# Mutating a helical minibinder against janus-A

The target is sex-regulated protein janus-A from Cherax quadricarinatus: MASLLGKVDDVDIDSGTFKYILIKVHHSPPEGTETSKFITRGYRSASFHSDVYDQVVPGIEKLGLDCECVGGGRIQHNPDTKTIEVYGYSQGYGKADHSITVGLLKAKYPDYNKITFSNDGY

The starting design is a minibinder of 64 residues: DAERERYERELRELEDWLERTIRKLAAAEQMGDGQREERKIRKLRRSIRLLRKSIEEVRAILRQ

The site on the target spans helices (H49, S50, Y53, D54, E61), strands (H26, D66, E68, C69) and loops (S28, E34, F48, and S90 through G94), mixing acidic side chains with aromatic rings. Every structure and binding outcome here comes from computation, and nothing was measured.

Each variant is made from, and compared with, the best design so far, called the parent sequence. The first parent is the starting design, which cannot be placed reliably on the target.

## 1. R39N

With R39N, in the binder's second helix, the variant is expected to be a weaker binder. Neither it nor the parent has a dependable pose, so contacts cannot explain the difference. R39 stays.

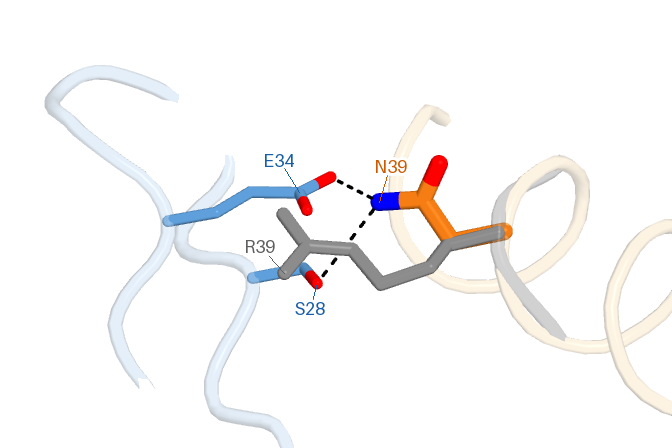
R39N near target S28 and E34, with the old binder laid onto the new pose, the old side chain gray, the new one orange and target residues blue. Only one of the repeated predictions is pictured each time, with dashes for its possible hydrogen bonds; some don't hold up in repeat predictions, and the text doesn't count them.

## 2. Q35K and L44H

Together, Q35K and L44H in the second helix are expected to give a stronger binder. A credible pose now emerges, in which the binder's K35 forms a salt bridge with target E34, while its H44 makes no consistent contact. Lysine supplies a positive charge that glutamine lacks, a plausible advantage beside a glutamate, but the two mutations cannot be credited separately. Both enter the parent sequence.

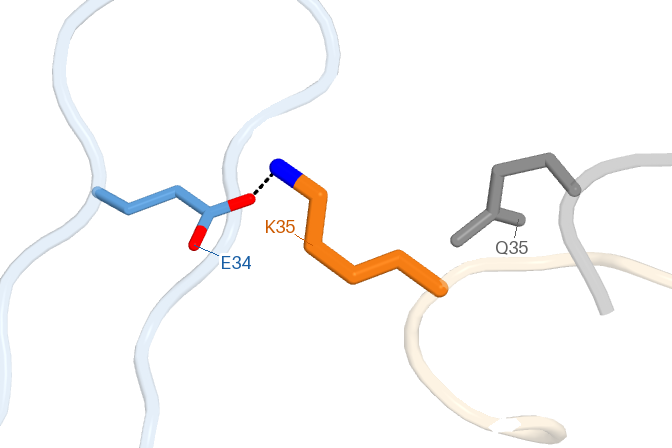
Q35K and target E34, with the old binder laid onto the new pose.

## 3. E10N

The first-helix mutation E10N yields what is expected to be a stronger binder, and it is kept. Both glutamate and asparagine hydrogen bond to target Q91, so the visible gains lie elsewhere: binder W17 now rests against target H49, and binder R20 hydrogen bonds to target S50. The shorter, neutral side chain may let this helix settle closer.

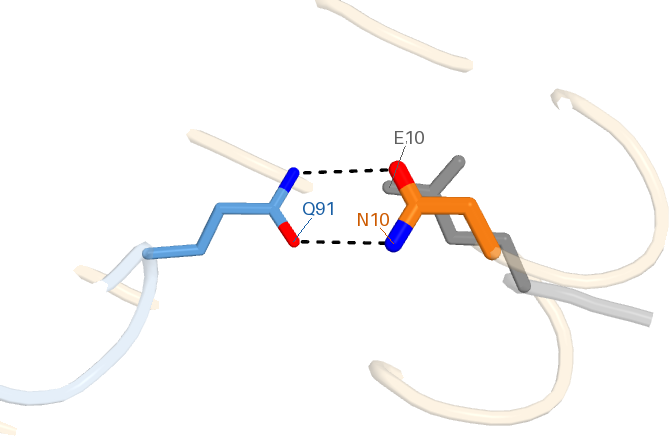
E10N beside target Q91.

## 4. V58Y

V58Y, near the end of the second helix, is expected to make a much weaker binder. Valine only grazes target Q91, whereas tyrosine hydrogen bonds to it. However, the binder's N10 loses its hydrogen bond to Q91, and its S54 loses both its packing there and its bond to the Q91 backbone. The large ring seems to gain its contact by displacing others. The parent keeps V58.

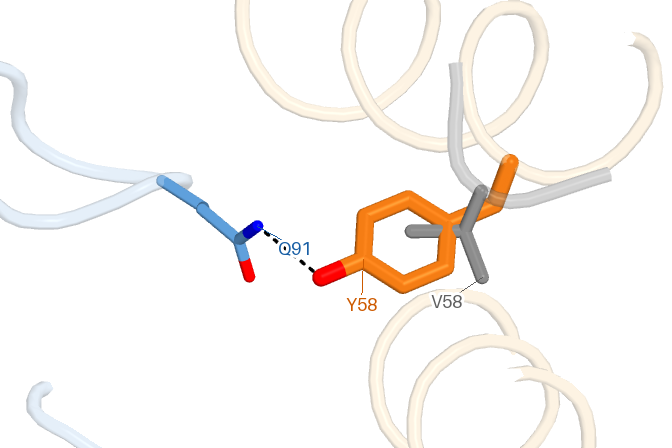
V58Y beside target Q91.

## 5. R39E and R46Q

A variant carrying R39E and R46Q is expected to be a weaker binder. In the parent, R39 lies against target H26 and forms salt bridges with target E34 and D66, while R46 hydrogen bonds to the backbone of target Y93. Neither replacement holds a steady contact, and binder K40 also loses its salt bridge to target E61. Glutamate is probably repelled by the acidic patch, though either mutation could contribute. Both are dropped.

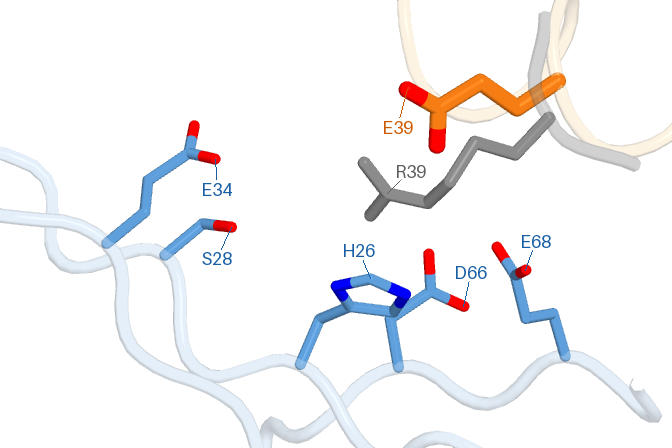
R39E among target H26, S28, E34, D66 and E68.

## 6. R39K

With R39K, the expectation is a much weaker binder. The parent's contacts with target H26, E34 and D66 give way to a complex with no reliable pose. Lysine keeps the positive charge, so charge alone appears insufficient. Arginine's flat guanidinium group can lie against a ring and donate hydrogen bonds in several directions, which may be what this patch requires. R39 is retained.

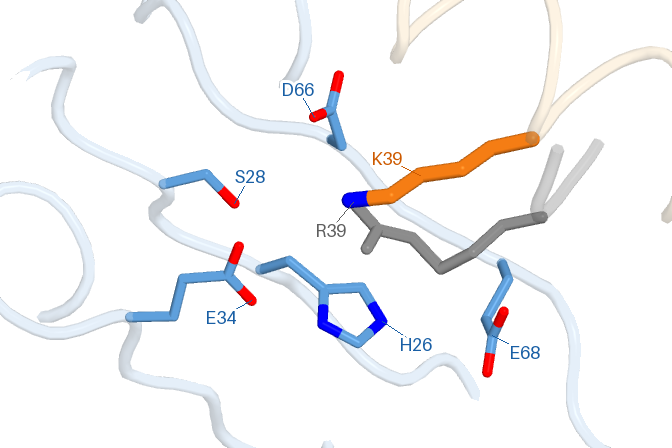
R39K with target H26, S28, E34, D66 and E68.

## 7. S47T and S54Y

Combining S47T and S54Y in the second helix is expected to produce a weaker binder. Threonine preserves serine's hydrogen bond to the backbone of target G92 and adds packing there. Tyrosine lies against target Y89 and Q91 but gives up serine's bond to the Q91 backbone, and binder W17 parts from target H49. The lost bond makes S54Y a suspect, although the pair does not isolate it. Neither is adopted.

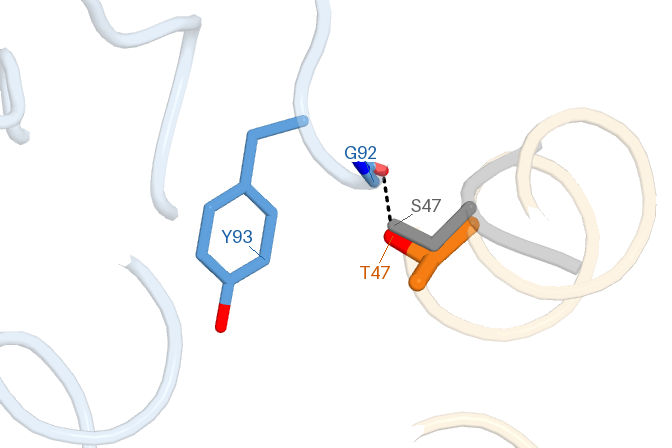
S47T next to target G92 and Y93.

## 8. R39H

The R39H variant is expected to be a much weaker binder, and the parent sequence stands. As with lysine, the binder can no longer be placed with confidence. Histidine is shorter than arginine and mostly neutral, so it presumably cannot span target E34 and D66.

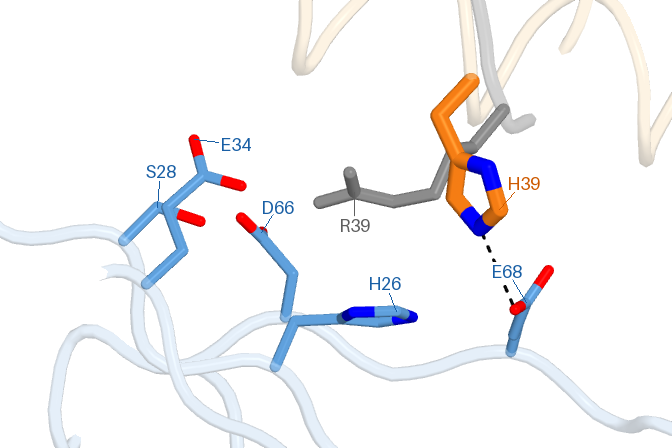
R39H with target H26, S28, E34, D66 and E68.

## 9. K43F

K43F, midway along the second helix, is expected to give a much stronger binder. Lysine lies along target E68 and forms a salt bridge with it. Phenylalanine still touches E68 but also nestles against target Y53, C69 and Y93. Burying a ring among these residues is probably worth more than a salt bridge that must compete with water.

Nearby, binder R36 gains a hydrogen bond to the backbone of target L65, and binder R39 gains one to target S28. Binder S47 trades its bond to the backbone of target G92 for packing against Y93. F43 joins the parent sequence.

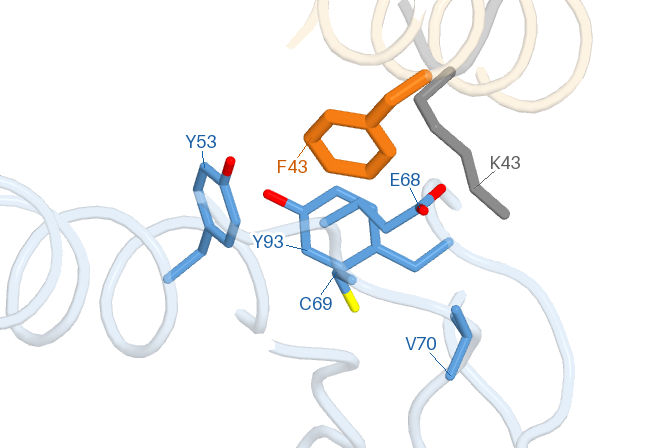
K43F among target Y53, E68, C69, V70 and Y93.

## 10. R39S

A weaker binder is expected from R39S. Serine merely brushes target C67 and appears too short to replace arginine's contacts with target H26, S28, E34 and D66. Binder F43 also loses touch with target E68, while binder R36 shifts its hydrogen bond from the backbone of target L65 to that of E61. Arginine stays.

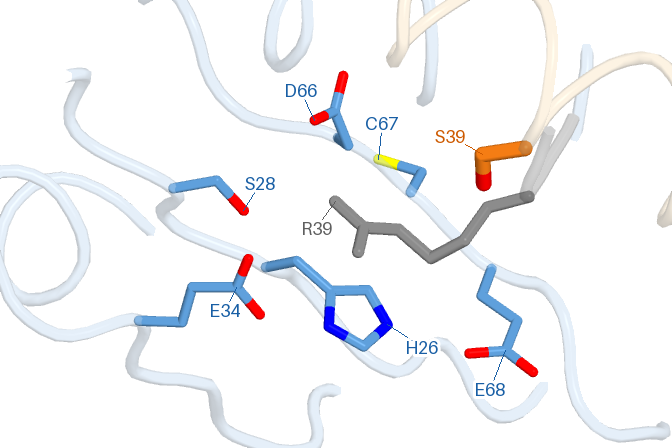
R39S with target H26, S28, E34, D66, C67 and E68.

## 11. S47L and L50V

The pair S47L and L50V is expected to make a weaker binder. Leucine at 47 reaches target G92 as well as Y93, but shortening binder L50 to valine leaves it touching G92 without Y93. The binder's R46 loses its bond to the Y93 backbone, and its S54 no longer packs against target Q91. Redistributing bulk may spoil the fit along this loop. Both mutations are discarded.

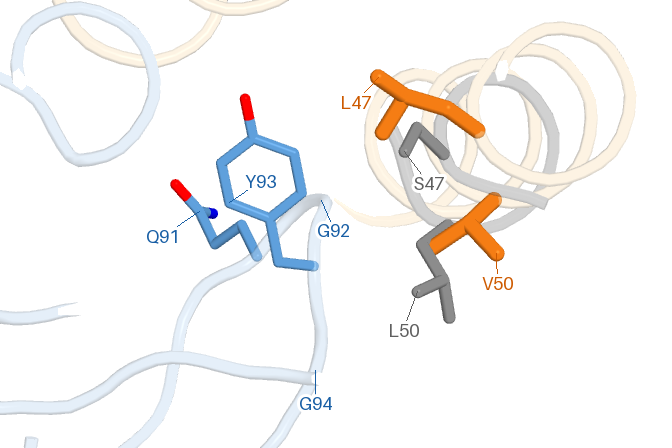
L50V and S47L along target Q91, G92, Y93 and G94.

## 12. R36I and S47T

With R36I and S47T, the design is expected to be a stronger binder, and both carry forward. Isoleucine stays against target D66 but forfeits arginine's salt bridge to it and its hydrogen bond to the backbone of target L65. Threonine rests on target Y93, as serine does. These contacts do not explain the gain or show which mutation provides it.

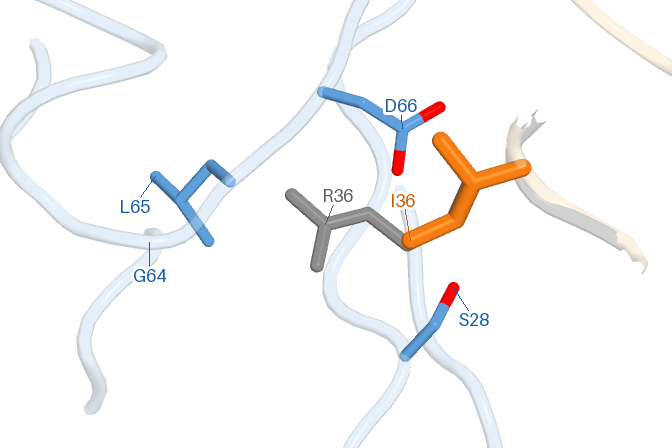
R36I near target S28, G64, L65 and D66.

## 13. R9E

R9E, in the first helix, is expected to bind about as well as the parent. Neither side chain makes lasting contact with the target, which probably explains why reversing the charge matters so little. The parent keeps R9.

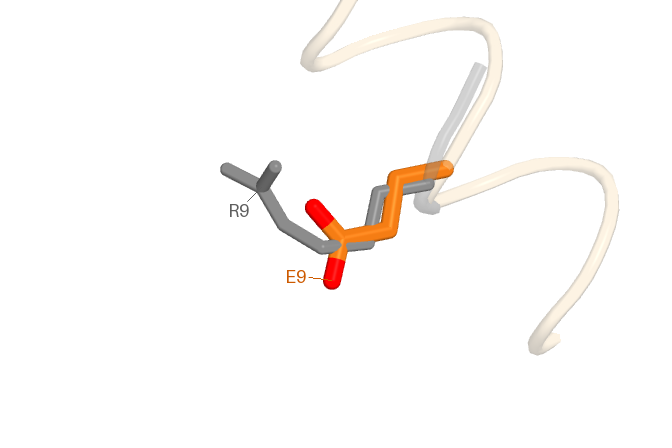
R9E, with no target residue close enough to be drawn.

## 14. K35V and L50I

K35V with L50I leaves the expected binding strength essentially unchanged. Valine gives up lysine's salt bridge to target E34 and only skims S28 and E34, while isoleucine preserves leucine's packing against target G92 and Y93. The salt bridge may therefore be dispensable here, unless the two mutations offset each other. Neither is carried forward.

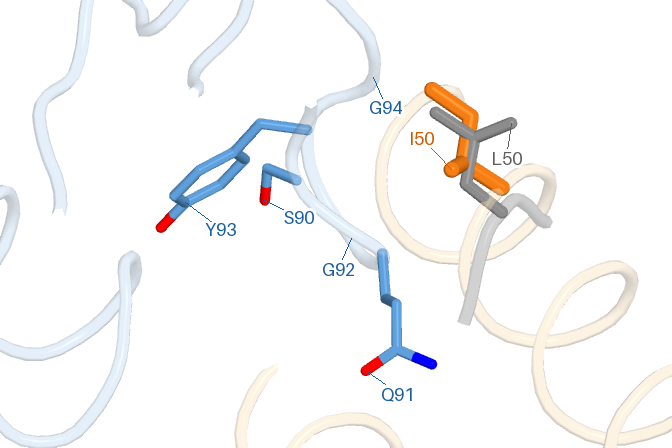
L50I along the target loop from S90 to G94.

## 15. E13G

The E13G variant is expected to be a stronger binder and becomes the parent sequence. Glutamate lies against target F48, whereas glycine hardly reaches it, and the binder's L14 and W17 now both meet that ring. Glycine usually costs a helix some stability, but removing a charged side chain here seems to make room for better hydrophobic partners.

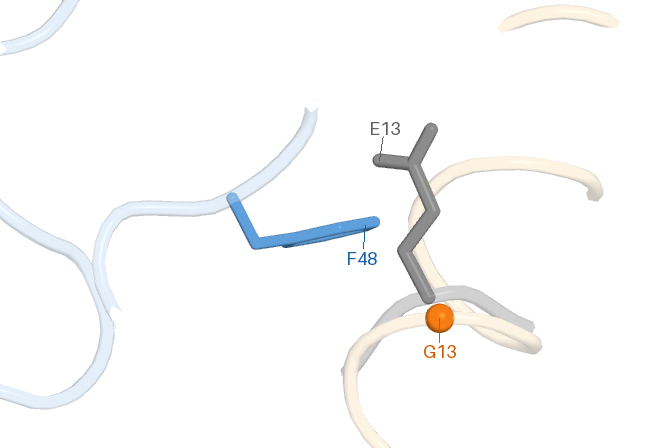
E13G beside target F48.

## 16. F43D

F43D is expected to give a much weaker binder. Phenylalanine's packing against target Y53, E68, C69 and Y93 shrinks to glancing contact with C67, E68 and C69. Binder R46 gains a hydrogen bond to the C69 backbone, but binder L14 leaves target F48, and binder K35 loses its salt bridge to target E34. Aspartate likely underfills the space while placing negative charge beside E68. F43 stays.

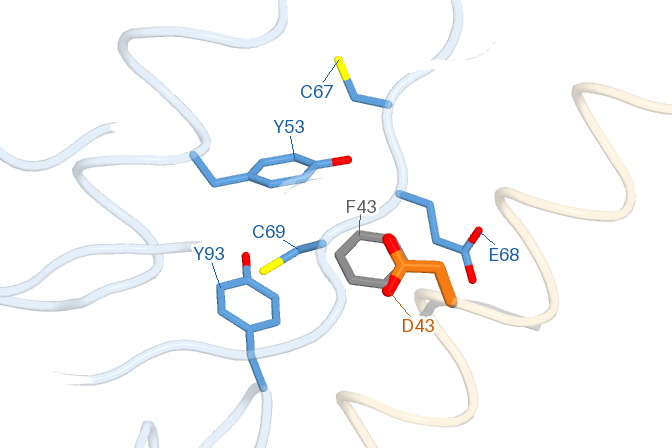
F43D among target Y53, C67, E68, C69 and Y93.

## 17. R20M

With R20M in the first helix, the binder is expected to be neither stronger nor weaker. Arginine forms a salt bridge with target D54, while methionine finds no regular partner, suggesting that this bridge adds little. The parent sequence is unchanged.

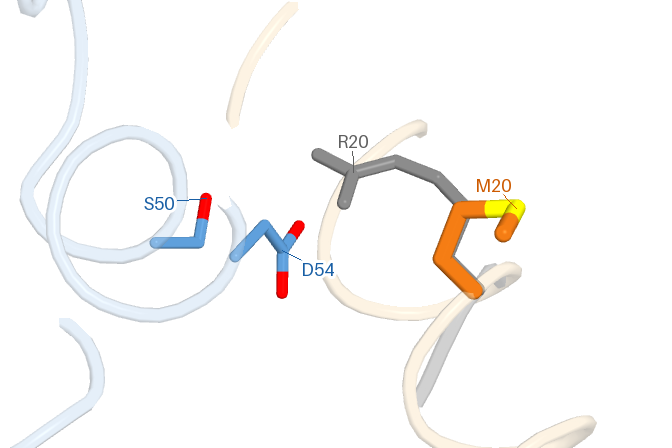
R20M near target S50 and D54.

## The final design and what the target favors

The best design overall is variant 15: DAERERYERNLRGLEDWLERTIRKLAAAEQMGDGKIEERKIRFHRRTIRLLRKSIEEVRAILRQ

It carries E10N, E13G, Q35K, R36I, K43F, L44H and S47T. Its interface is confidently predicted, and it is expected to be a much stronger binder than the starting design.

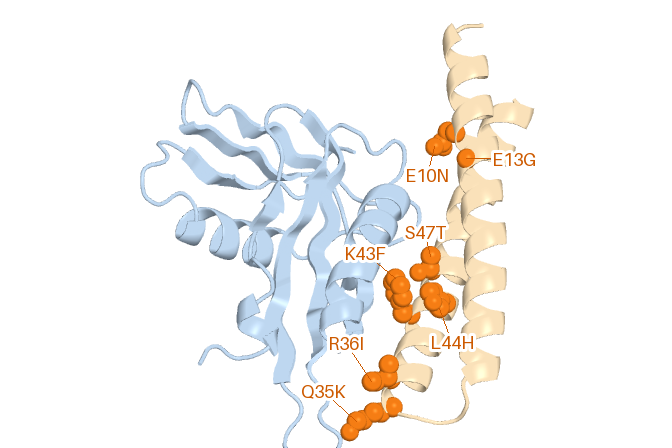
The final complex, with the target pale blue, the binder pale orange and side chains that differ from the start as orange spheres.

The predictions most clearly favor two anchors on the binder's second helix. Position 39 wants arginine, which bridges target E34 and D66, hydrogen bonds to S28 and lies against H26 and E68. Position 43 wants a large hydrophobic side chain, with phenylalanine fitting among target Y53, E68, C69 and Y93.

Along the target loop from Q91 to Y93, the favored arrangement pairs hydrogen bonds from binder N10, R46 and S54 with packing from binder T47, L50 and L51. At target F48, it is glycine at binder position 13, with hydrophobic L14 and W17 against the ring. Binder K24 and K40 complement target D54 and E61, though neither is tested, and the salt bridges from binder R20 and K35 appear more negotiable.

The predictions argue against replacing binder R39, even with lysine, against aspartate at binder position 43, and against bulky rings that disturb the hydrogen bonds around target Q91.